# Nanobody edits against a Straboviridae head vertex assembly chaperone

The target was the head vertex assembly chaperone from unclassified Straboviridae.

Target sequence: MTDKISKDQEIIKQAMSNVIQEMLIMLPDNTSHLVYILSLDMTSKGLKVEFNTLSEDRRDELAVHVEKCIMAQLEEITPKPKGIKKWLKLF

Starting nanobody sequence: EVQLVESGGGLVQAGDSLRLSCTASGRTFGIAYAAWFRQAPGKEREFVSVIYRSTGSTDYADSVRGRFSISADSAKNTVYLQMNSLKPEDTAVYYCAVRLREPGNIYYFGEPAAHWGQGTQVTVSS

The predicted pose of the binder on its target:
């Protein structure tokens, strides 16, 4: 029942399920934008994220901050701090 | 996929200017933003500047604000970094990076999703 691959997948699923899906993002011009995470999936190409926002003209700028927020949340609950710290900086 | 080629690095004196170029080829249609990073010997890679495709908005690290300027020429798929008033502390390998957006407002985050050039050396002597 418990193999290493299954346990690793379960840890990742728990971490992803704990990501807060409603975010209020402050951009450098001091404007605030609401973001809703619609889906979150670990893939070979990276963490696949779809999010919704009313601020469509700022979507790509918001994506930078959404990435940082998600990675910070995952770092907090992932048990490998050295890897997460480096992973977060590259994001 | 997307390939990035930086150029324009070199050896200059303090106070000089340089302009770096980053030309994208391949799948360029989905580029959401382009950024410059730099890495000095013995230091971690650090953010320098970013330009967002949809708005043309820009941002800069505090250490270069007012001296460096990022711009884009979408007809050439090229992003530029104009570096003025160069200091020895600006000595580093400069990297261009892009992030893609997929149809349906989907992004891929994390290191596998980032696309990097090979870098160009900038050396500023006293």
């Amino acid at each position: 029942m418990t193999d290493k691959i299954s346990k690793d997948q379960e840890i990742i699923k728990q971490a992803m399920s704990n990501v807060i899906q409603e975010m209020l993002i402050m951009l450098p011009d001091n404007t605030s934008h609401l973001v809703y995470i619609l889906s979150l999936d670990m893939t070979s190409k990276g963490l696949k994220v779809e999010f919704n926002t009313l601020s469509e003209d700022r979507r790509d700028e918001l994506a930078v901050h959404v990435e940082k927020c998600i990675m910070a949340q995952l770092e907090e609950i992932t048990p490998k701090p050295k890897g997460i710290k480096k992973w977060l900086k590259l994001f | 996929e997307v390939q990035l080629v930086e150029s324009g690095g070199g050896l200059v004196q303090a106070g000089d200017s340089l302009r770096l170029s980053c030309t994208a080829s391949g799948r360029t249609f989905g580029i959401a933003y382009a950024a410059w990073f730099r890495q000095a010997p013995g230091k971690e890679r650090e953010f320098v500047s970013v330009i967002y495709r949809s708005t043309g908005s820009t941002d800069y690290a505090d250490s270069v604000r007012g001296r460096f300027s990022i711009s884009a020429d979408s007809a050439k798929n090229t992003v530029y970094l104009q570096m003025n008033s160069l200091k020895p502390e600006d000595t580093a390998v400069y990297y261009c990076a892009v992030r893609l957006r997929e149809p349906g407002n989907i992004y891929y985050f994390g290191e596998p999703a980032a696309h990097w050039g090979q870098g160009t050396q900038v050396t500023v002597s006293s």

Every structure and every shift in binding described here came from computation, not from experiment.

## G to S at position 110

The predicted affinity of the mutant with G to S at position 110 sank below that of the starting design, which served as the template. In the template, G110 of the binder's CDR3 loop hydrogen-bonded through its backbone to target E67. The serine mutant could not be placed reliably on the target, so there were no new contacts to read. Glycine fits spaces and backbone angles that other residues cannot, and the loop may have needed that freedom here.

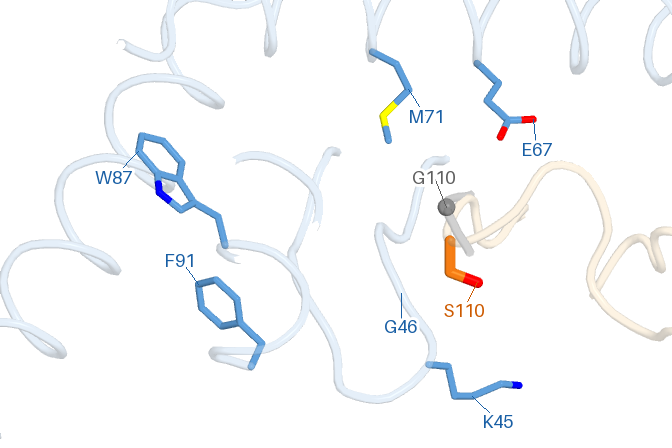
G to S at binder position 110, with the old residue in gray, the new side chain in orange, and target residues including G46, E67, M71 and W87 in blue. Dashes in these pictures mark polar contacts in a single prediction; the text counts only contacts that most of the models share.

## Y to H at position 33, S to T at position 54 and G to L at position 110

Introduced together, Y to H at position 33, S to T at position 54 and G to L at position 110 compromised the predicted affinity. Binder Y33, in CDR1, had rested against target V64, while S54, in CDR2, only grazed target D57 and D60. No dependable binding mode emerged for the mutant. Losing the glycine next to target E67 was a reasonable suspect, given the serine result, but the three effects could not be separated. None of the edits was kept.

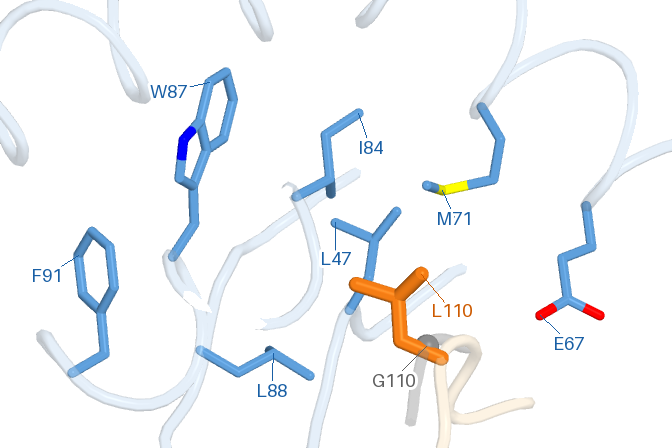
G to L at binder position 110, shown with target residues including L47, E67, M71 and W87.

## Y to R at position 52

In the model, Y to R at position 52 sharply lowered affinity, and the template stayed as it was. This CDR2 tyrosine had lain across D60, E61 and V64 on a target helix. Arginine might seem a natural partner for the two acids, yet the mutant found no convincing position on the target. I would infer that the broad ring, covering the valine as well, mattered more here than a complementary charge.

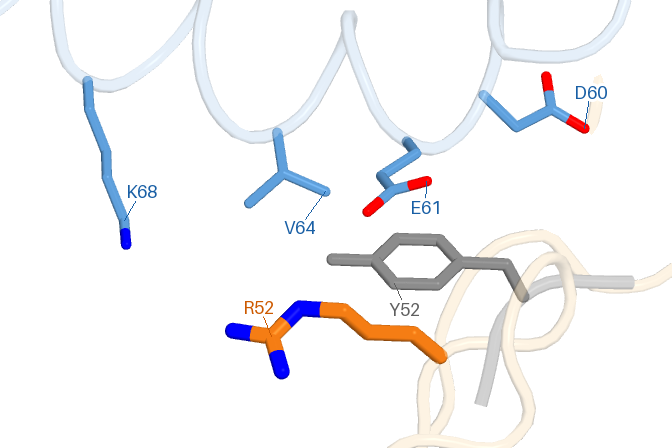
Y to R at binder position 52, beside target D60, E61, V64 and K68.

## R to E at position 99

With R to E at position 99, the computed interface was likely worse than the template's. Binder R99, in CDR3, had formed a salt bridge with target E67. The mutant's placement was uncertain, but reversing the charge would be expected to remove that attraction and set one carboxylate near another. The arginine stayed.

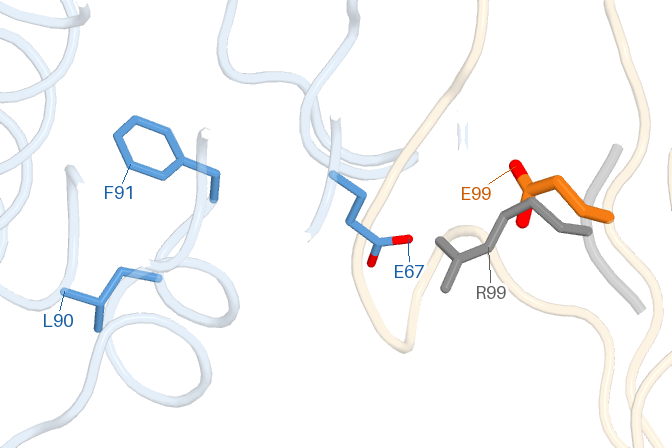
R to E at binder position 99, with target E67, L90 and F91.

## E to D at position 111

Under E to D at position 111, the predicted interface became neither appreciably stronger nor weaker. This CDR3 glutamate had only brushed target W87, and the aspartate made a similarly faint contact with target K85. Shortening a side chain that did so little, while keeping its charge, apparently cost nothing and bought nothing. The template was left unchanged.

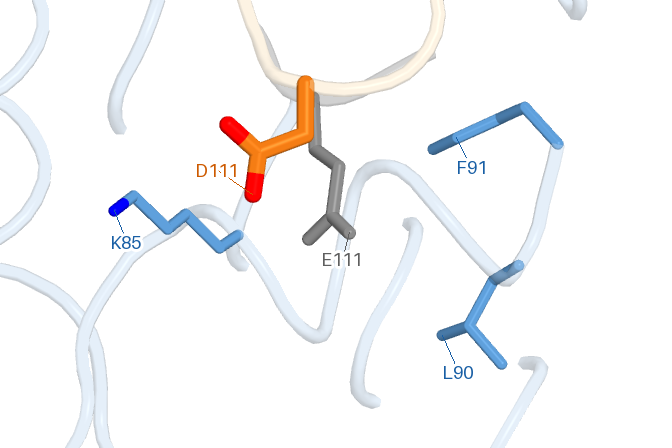
E to D at binder position 111, with target K85, L90 and F91.

## G to I at position 104

My read of the prediction for G to I at position 104 was a large loss in affinity. Binder G104, in CDR3, had scarcely reached target E50, and the mutant had no trustworthy bound arrangement, so the contacts did not explain the drop. A bulky, beta-branched residue may have prevented a turn that positioned the binding residues just after it. The edit was dropped.

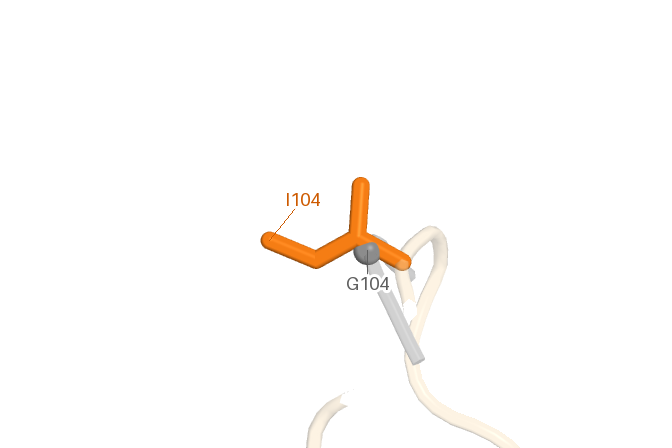
G to I at binder position 104, with no target residue near enough to be drawn.

## Y to F at position 33, E to D at position 111 and A to G at position 113

For the mutant combining Y to F at position 33, E to D at position 111 and A to G at position 113, predicted affinity rose above the template's. Binder F33 kept the contact with target V64 and added one with target F91, a nonpolar partner well suited to a ring without its hydroxyl. In CDR3, two glancing contacts became backbone-to-backbone hydrogen bonds, from D111 to target W87 and from G113 to target K45.

Elsewhere, binder F37, P112 and A114 settled against target F91, W87 and L90, respectively, while binder N105 lost its hydrogen bond to target R59. The gain plausibly came from a closer fit to the target's hydrophobic C-terminal end. No single edit could be credited, although the aspartate alone had been neutral. All three were carried forward in the new template.

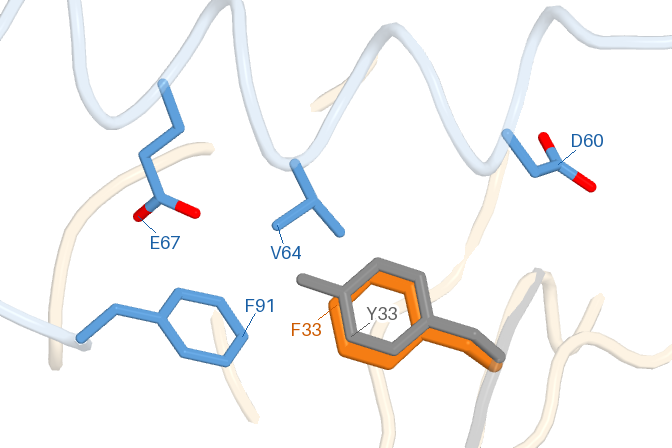
Y to F at binder position 33, with target D60, V64, E67 and F91.

## A to P at position 32

Placed in the new template, A to P at position 32 gave a severely compromised predicted affinity. The small CDR1 alanine had sat against target D60, and with proline the complex could not be modelled with confidence. Proline restricts the backbone and lacks an amide hydrogen, so it may have distorted the loop that also presented binder F33. The alanine was retained.

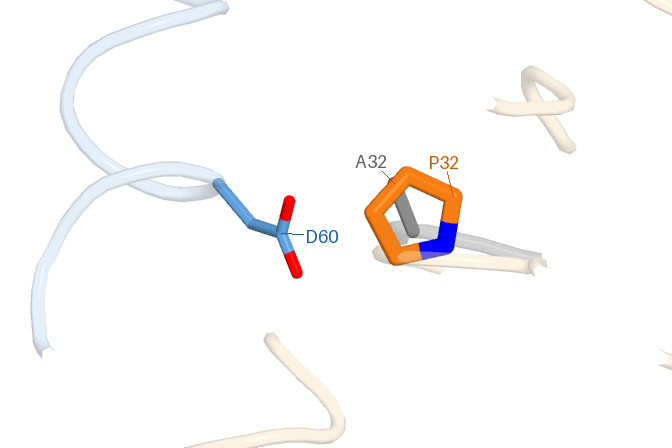
A to P at binder position 32, next to target D60.

## R to K at position 99, I to V at position 106 and G to S at position 113

As modelled, R to K at position 99, I to V at position 106 and G to S at position 113 together lowered affinity greatly. Each new CDR3 residue kept its predecessor's contacts: K99 paired with target E67, V106 lay against target K48 and E50, and S113 held the backbone hydrogen bond to target K45.

The losses appeared at unedited positions. Binder D111 and P112 lost their hold on target W87, and binder A114 no longer leaned on target L90. These conservative-looking edits seemed to have loosened the grip on the target's C-terminal end, though which was responsible remained open. All were discarded.

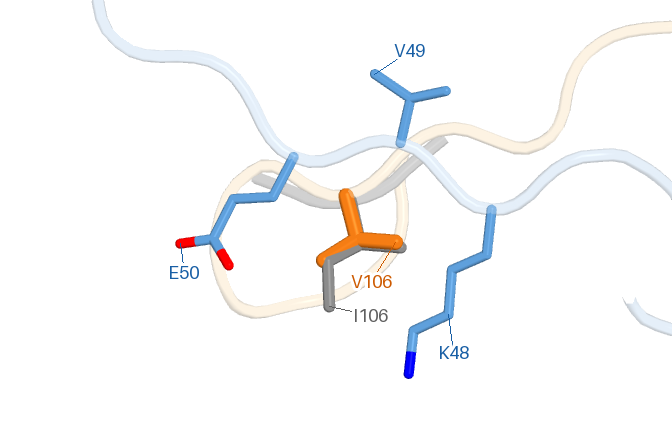
I to V at binder position 106, alongside target K48, V49 and E50.

## Y to S at position 108

The computed interface for Y to S at position 108 was likely far worse than the template's. This CDR3 tyrosine had packed against target K45 and K48, whose long aliphatic stems make a good surface for an aromatic ring. Serine only skimmed target L47 and K48. Binder Y107 gained packing against target D60, but binder R99 lost its salt bridge to target E67, and framework F37 and F47 lost contacts with target L90 and F91. The ring thus appeared to support the interface well beyond its own neighbours, and it was kept.

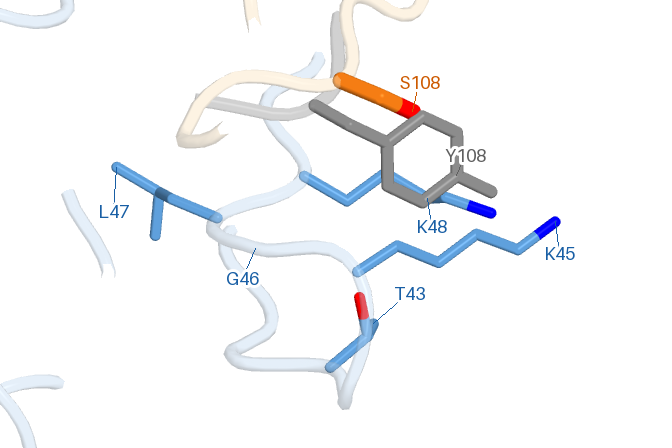
Y to S at binder position 108, with target T43, K45, G46, L47 and K48.

## R to P at position 99

Under R to P at position 99, the predicted interface became much weaker. Proline could not replace the arginine's salt bridge to target E67, and no reliable complex was obtained. The drop was larger than the one for glutamate on the earlier template, perhaps because proline also strained the backbone at the base of CDR3. The template kept R99.

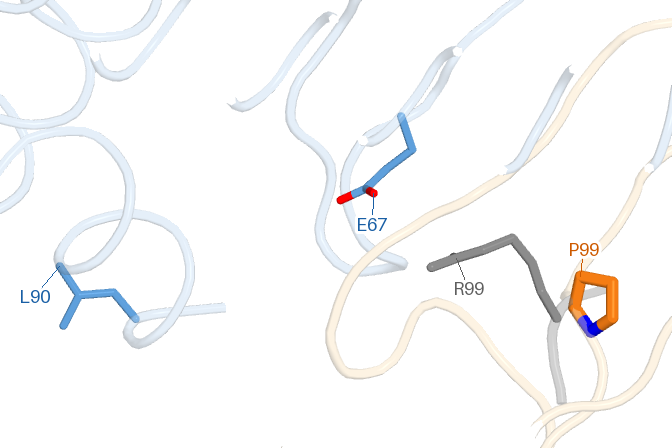
R to P at binder position 99, with target E67 and L90.

## Y to F at position 107

I read the prediction for Y to F at position 107 as a major loss in affinity. Binder Y107, in CDR3, had paired its backbone with target V49, nestled among target F51, R59 and A63, and hydrogen-bonded to target D60. Phenylalanine preserved the backbone pairing and the packing but met D60 without a hydroxyl, which probably left that carboxylate short of a partner.

The rest of the interface shifted too. Binder E102 and P112 gained contacts with target K45, and binder N105 made a backbone hydrogen bond with target F51. However, binder F33 let go of target F91, and binder A114 and W116 of target L90. The edit was not adopted.

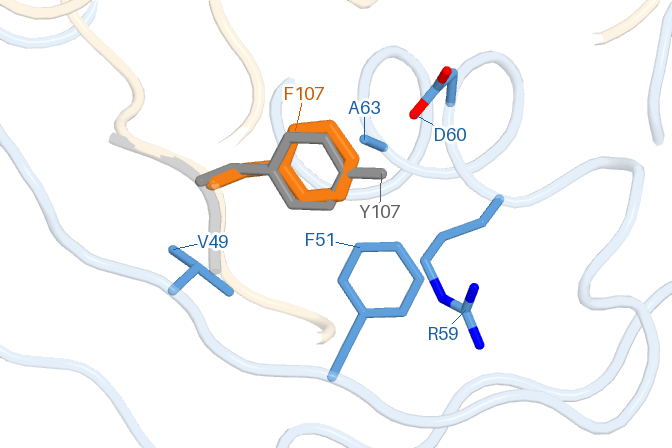
Y to F at binder position 107, among target V49, F51, R59, D60 and A63.

## S to R at position 57

The predicted affinity of the mutant with S to R at position 57 climbed above the template's. This CDR2 serine had made no consistent contact with the target. The much longer arginine formed salt bridges with target D29 and E61 and lay against target R58. Reaching the acids presumably outweighed both the nearby positive charge of R58 and the loss of packing between binder I106 and target E50. This mutant became the template.

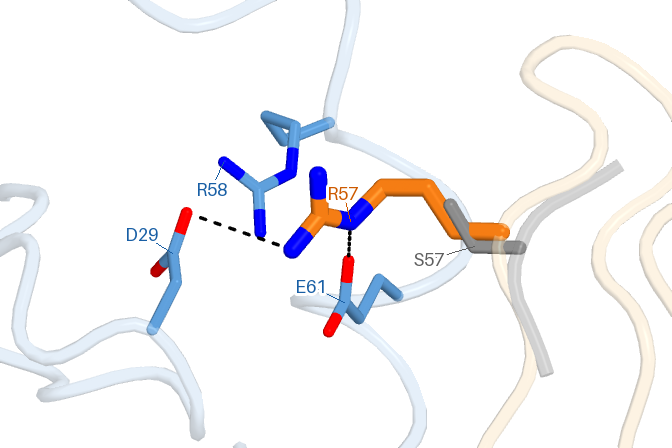
S to R at binder position 57, with target D29, R58 and E61.

## A to F at position 114

Added to that template, A to F at position 114 improved the predicted affinity. The alanine, late in CDR3, had contacted target L90, whereas the phenylalanine packed against target F91. Binder W116 also lost its contact with L90. The exchange suggested that a large ring against the target's terminal aromatic residue was worth more than the leucine contacts it displaced. The edit was carried forward.

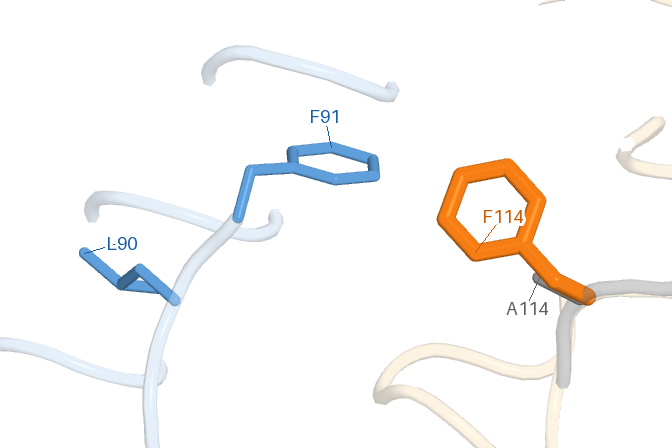
A to F at binder position 114, beside target L90 and F91.

## R to V at position 99

According to the prediction, R to V at position 99 lowered affinity. The salt bridge to target E67 disappeared, and valine found no lasting partner. Binder G110 also lost its backbone hydrogen bond to E67, and binder F109 shifted from target V66 and I70 toward V64. New packing of binder I106 on target E50 and binder Y107 on target D60 evidently did not compensate. The arginine may therefore have helped hold this part of CDR3 in register with the helix, and it stayed in the template.

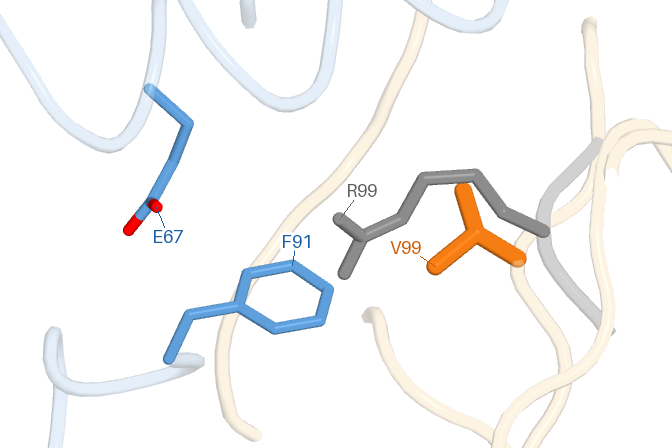
R to V at binder position 99, with target E67 and F91.

## Y to E at position 107

For Y to E at position 107, the modelled interface was likely poorer than the template's. Glutamate kept the backbone bond to target V49 and the contacts with target F51 and A63, and it formed a salt bridge with target R59. But it put a negative charge beside target D60, where tyrosine had offered a hydrogen bond.

Binder N105 gained hydrogen bonds to target F51, N52 and R59, while binder R101 parted from target R59 and binder F109 from target I70. Both replacements at position 107 had lost the bond to D60, which pointed to the hydroxyl as an important feature. The tyrosine remained.

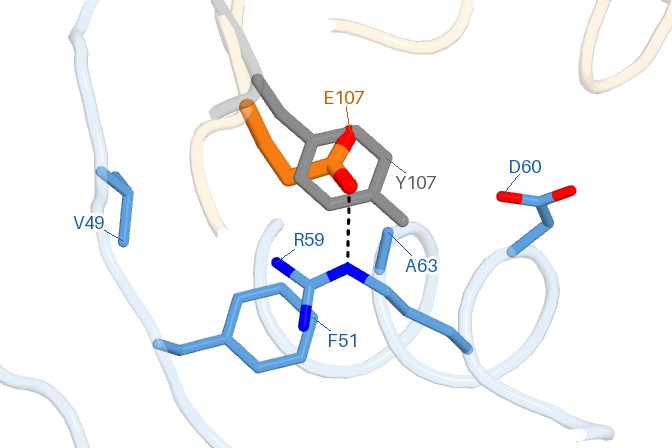
Y to E at binder position 107, among target V49, F51, R59, D60 and A63.

## The final design and what the predictions favored

The best design carried Y to F at position 33, S to R at position 57, E to D at position 111, A to G at position 113 and A to F at position 114. It was predicted to bind far better than the starting nanobody, and its interface was modelled with confidence.

Final sequence: EVQLVESGGGLVQAGDSLRLSCTASGRTFGIAFAAWFRQAPGKEREFVSVIYRSTGRTDYADSVRGRFSISADSAKNTVYLQMNSLKPEDTAVYYCAVRLREPGNIYYFGDPGFHWGQGTQVTVSS

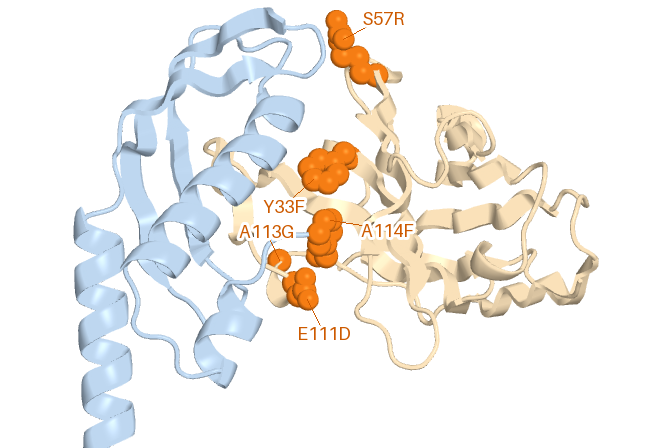
The whole final complex, with the target in pale blue, the binder in pale orange and the side chains that differ from the start as orange spheres.

The predictions favored a binder whose CDR3 ran along the target's strand and pressed aromatic rings against the adjacent helix. Binder Y107 and F109 did both, pairing their backbones with target V49 and L47, with F109 covering target A63, V66, E67 and I70. Position 107 did best as tyrosine, its hydroxyl available to target D60, and position 108 did far better with a ring against target K45 and K48 than with serine.

Around that core, the target's acids were met by binder arginines: R99 at E67, R101 at D60 and R57 at D29, although the bridge from R57 to target E61 was absent from the final model. Binder F33 and Y52 covered target V64, binder F37 and F114 held target F91, and framework E44 paired with target K89. Positions 37, 44, 101 and 109 were never edited, so their roles rested on modelled contacts alone. The backbone bonds from binder D111 and G113 did not persist in the final model, leaving their individual value uncertain.

The predictions disfavored replacing the binder's glycines at 104 and 110, putting proline at 32 or 99, removing the positive charge at 99, and trading the ring at 52 or 107 for a charge. Even conservative edits fared poorly when contacts with the target's C-terminal end fell away. What they favored was keeping the core intact and extending small side chains at its edges, with a positive charge toward target D29 and an aromatic ring toward target F91.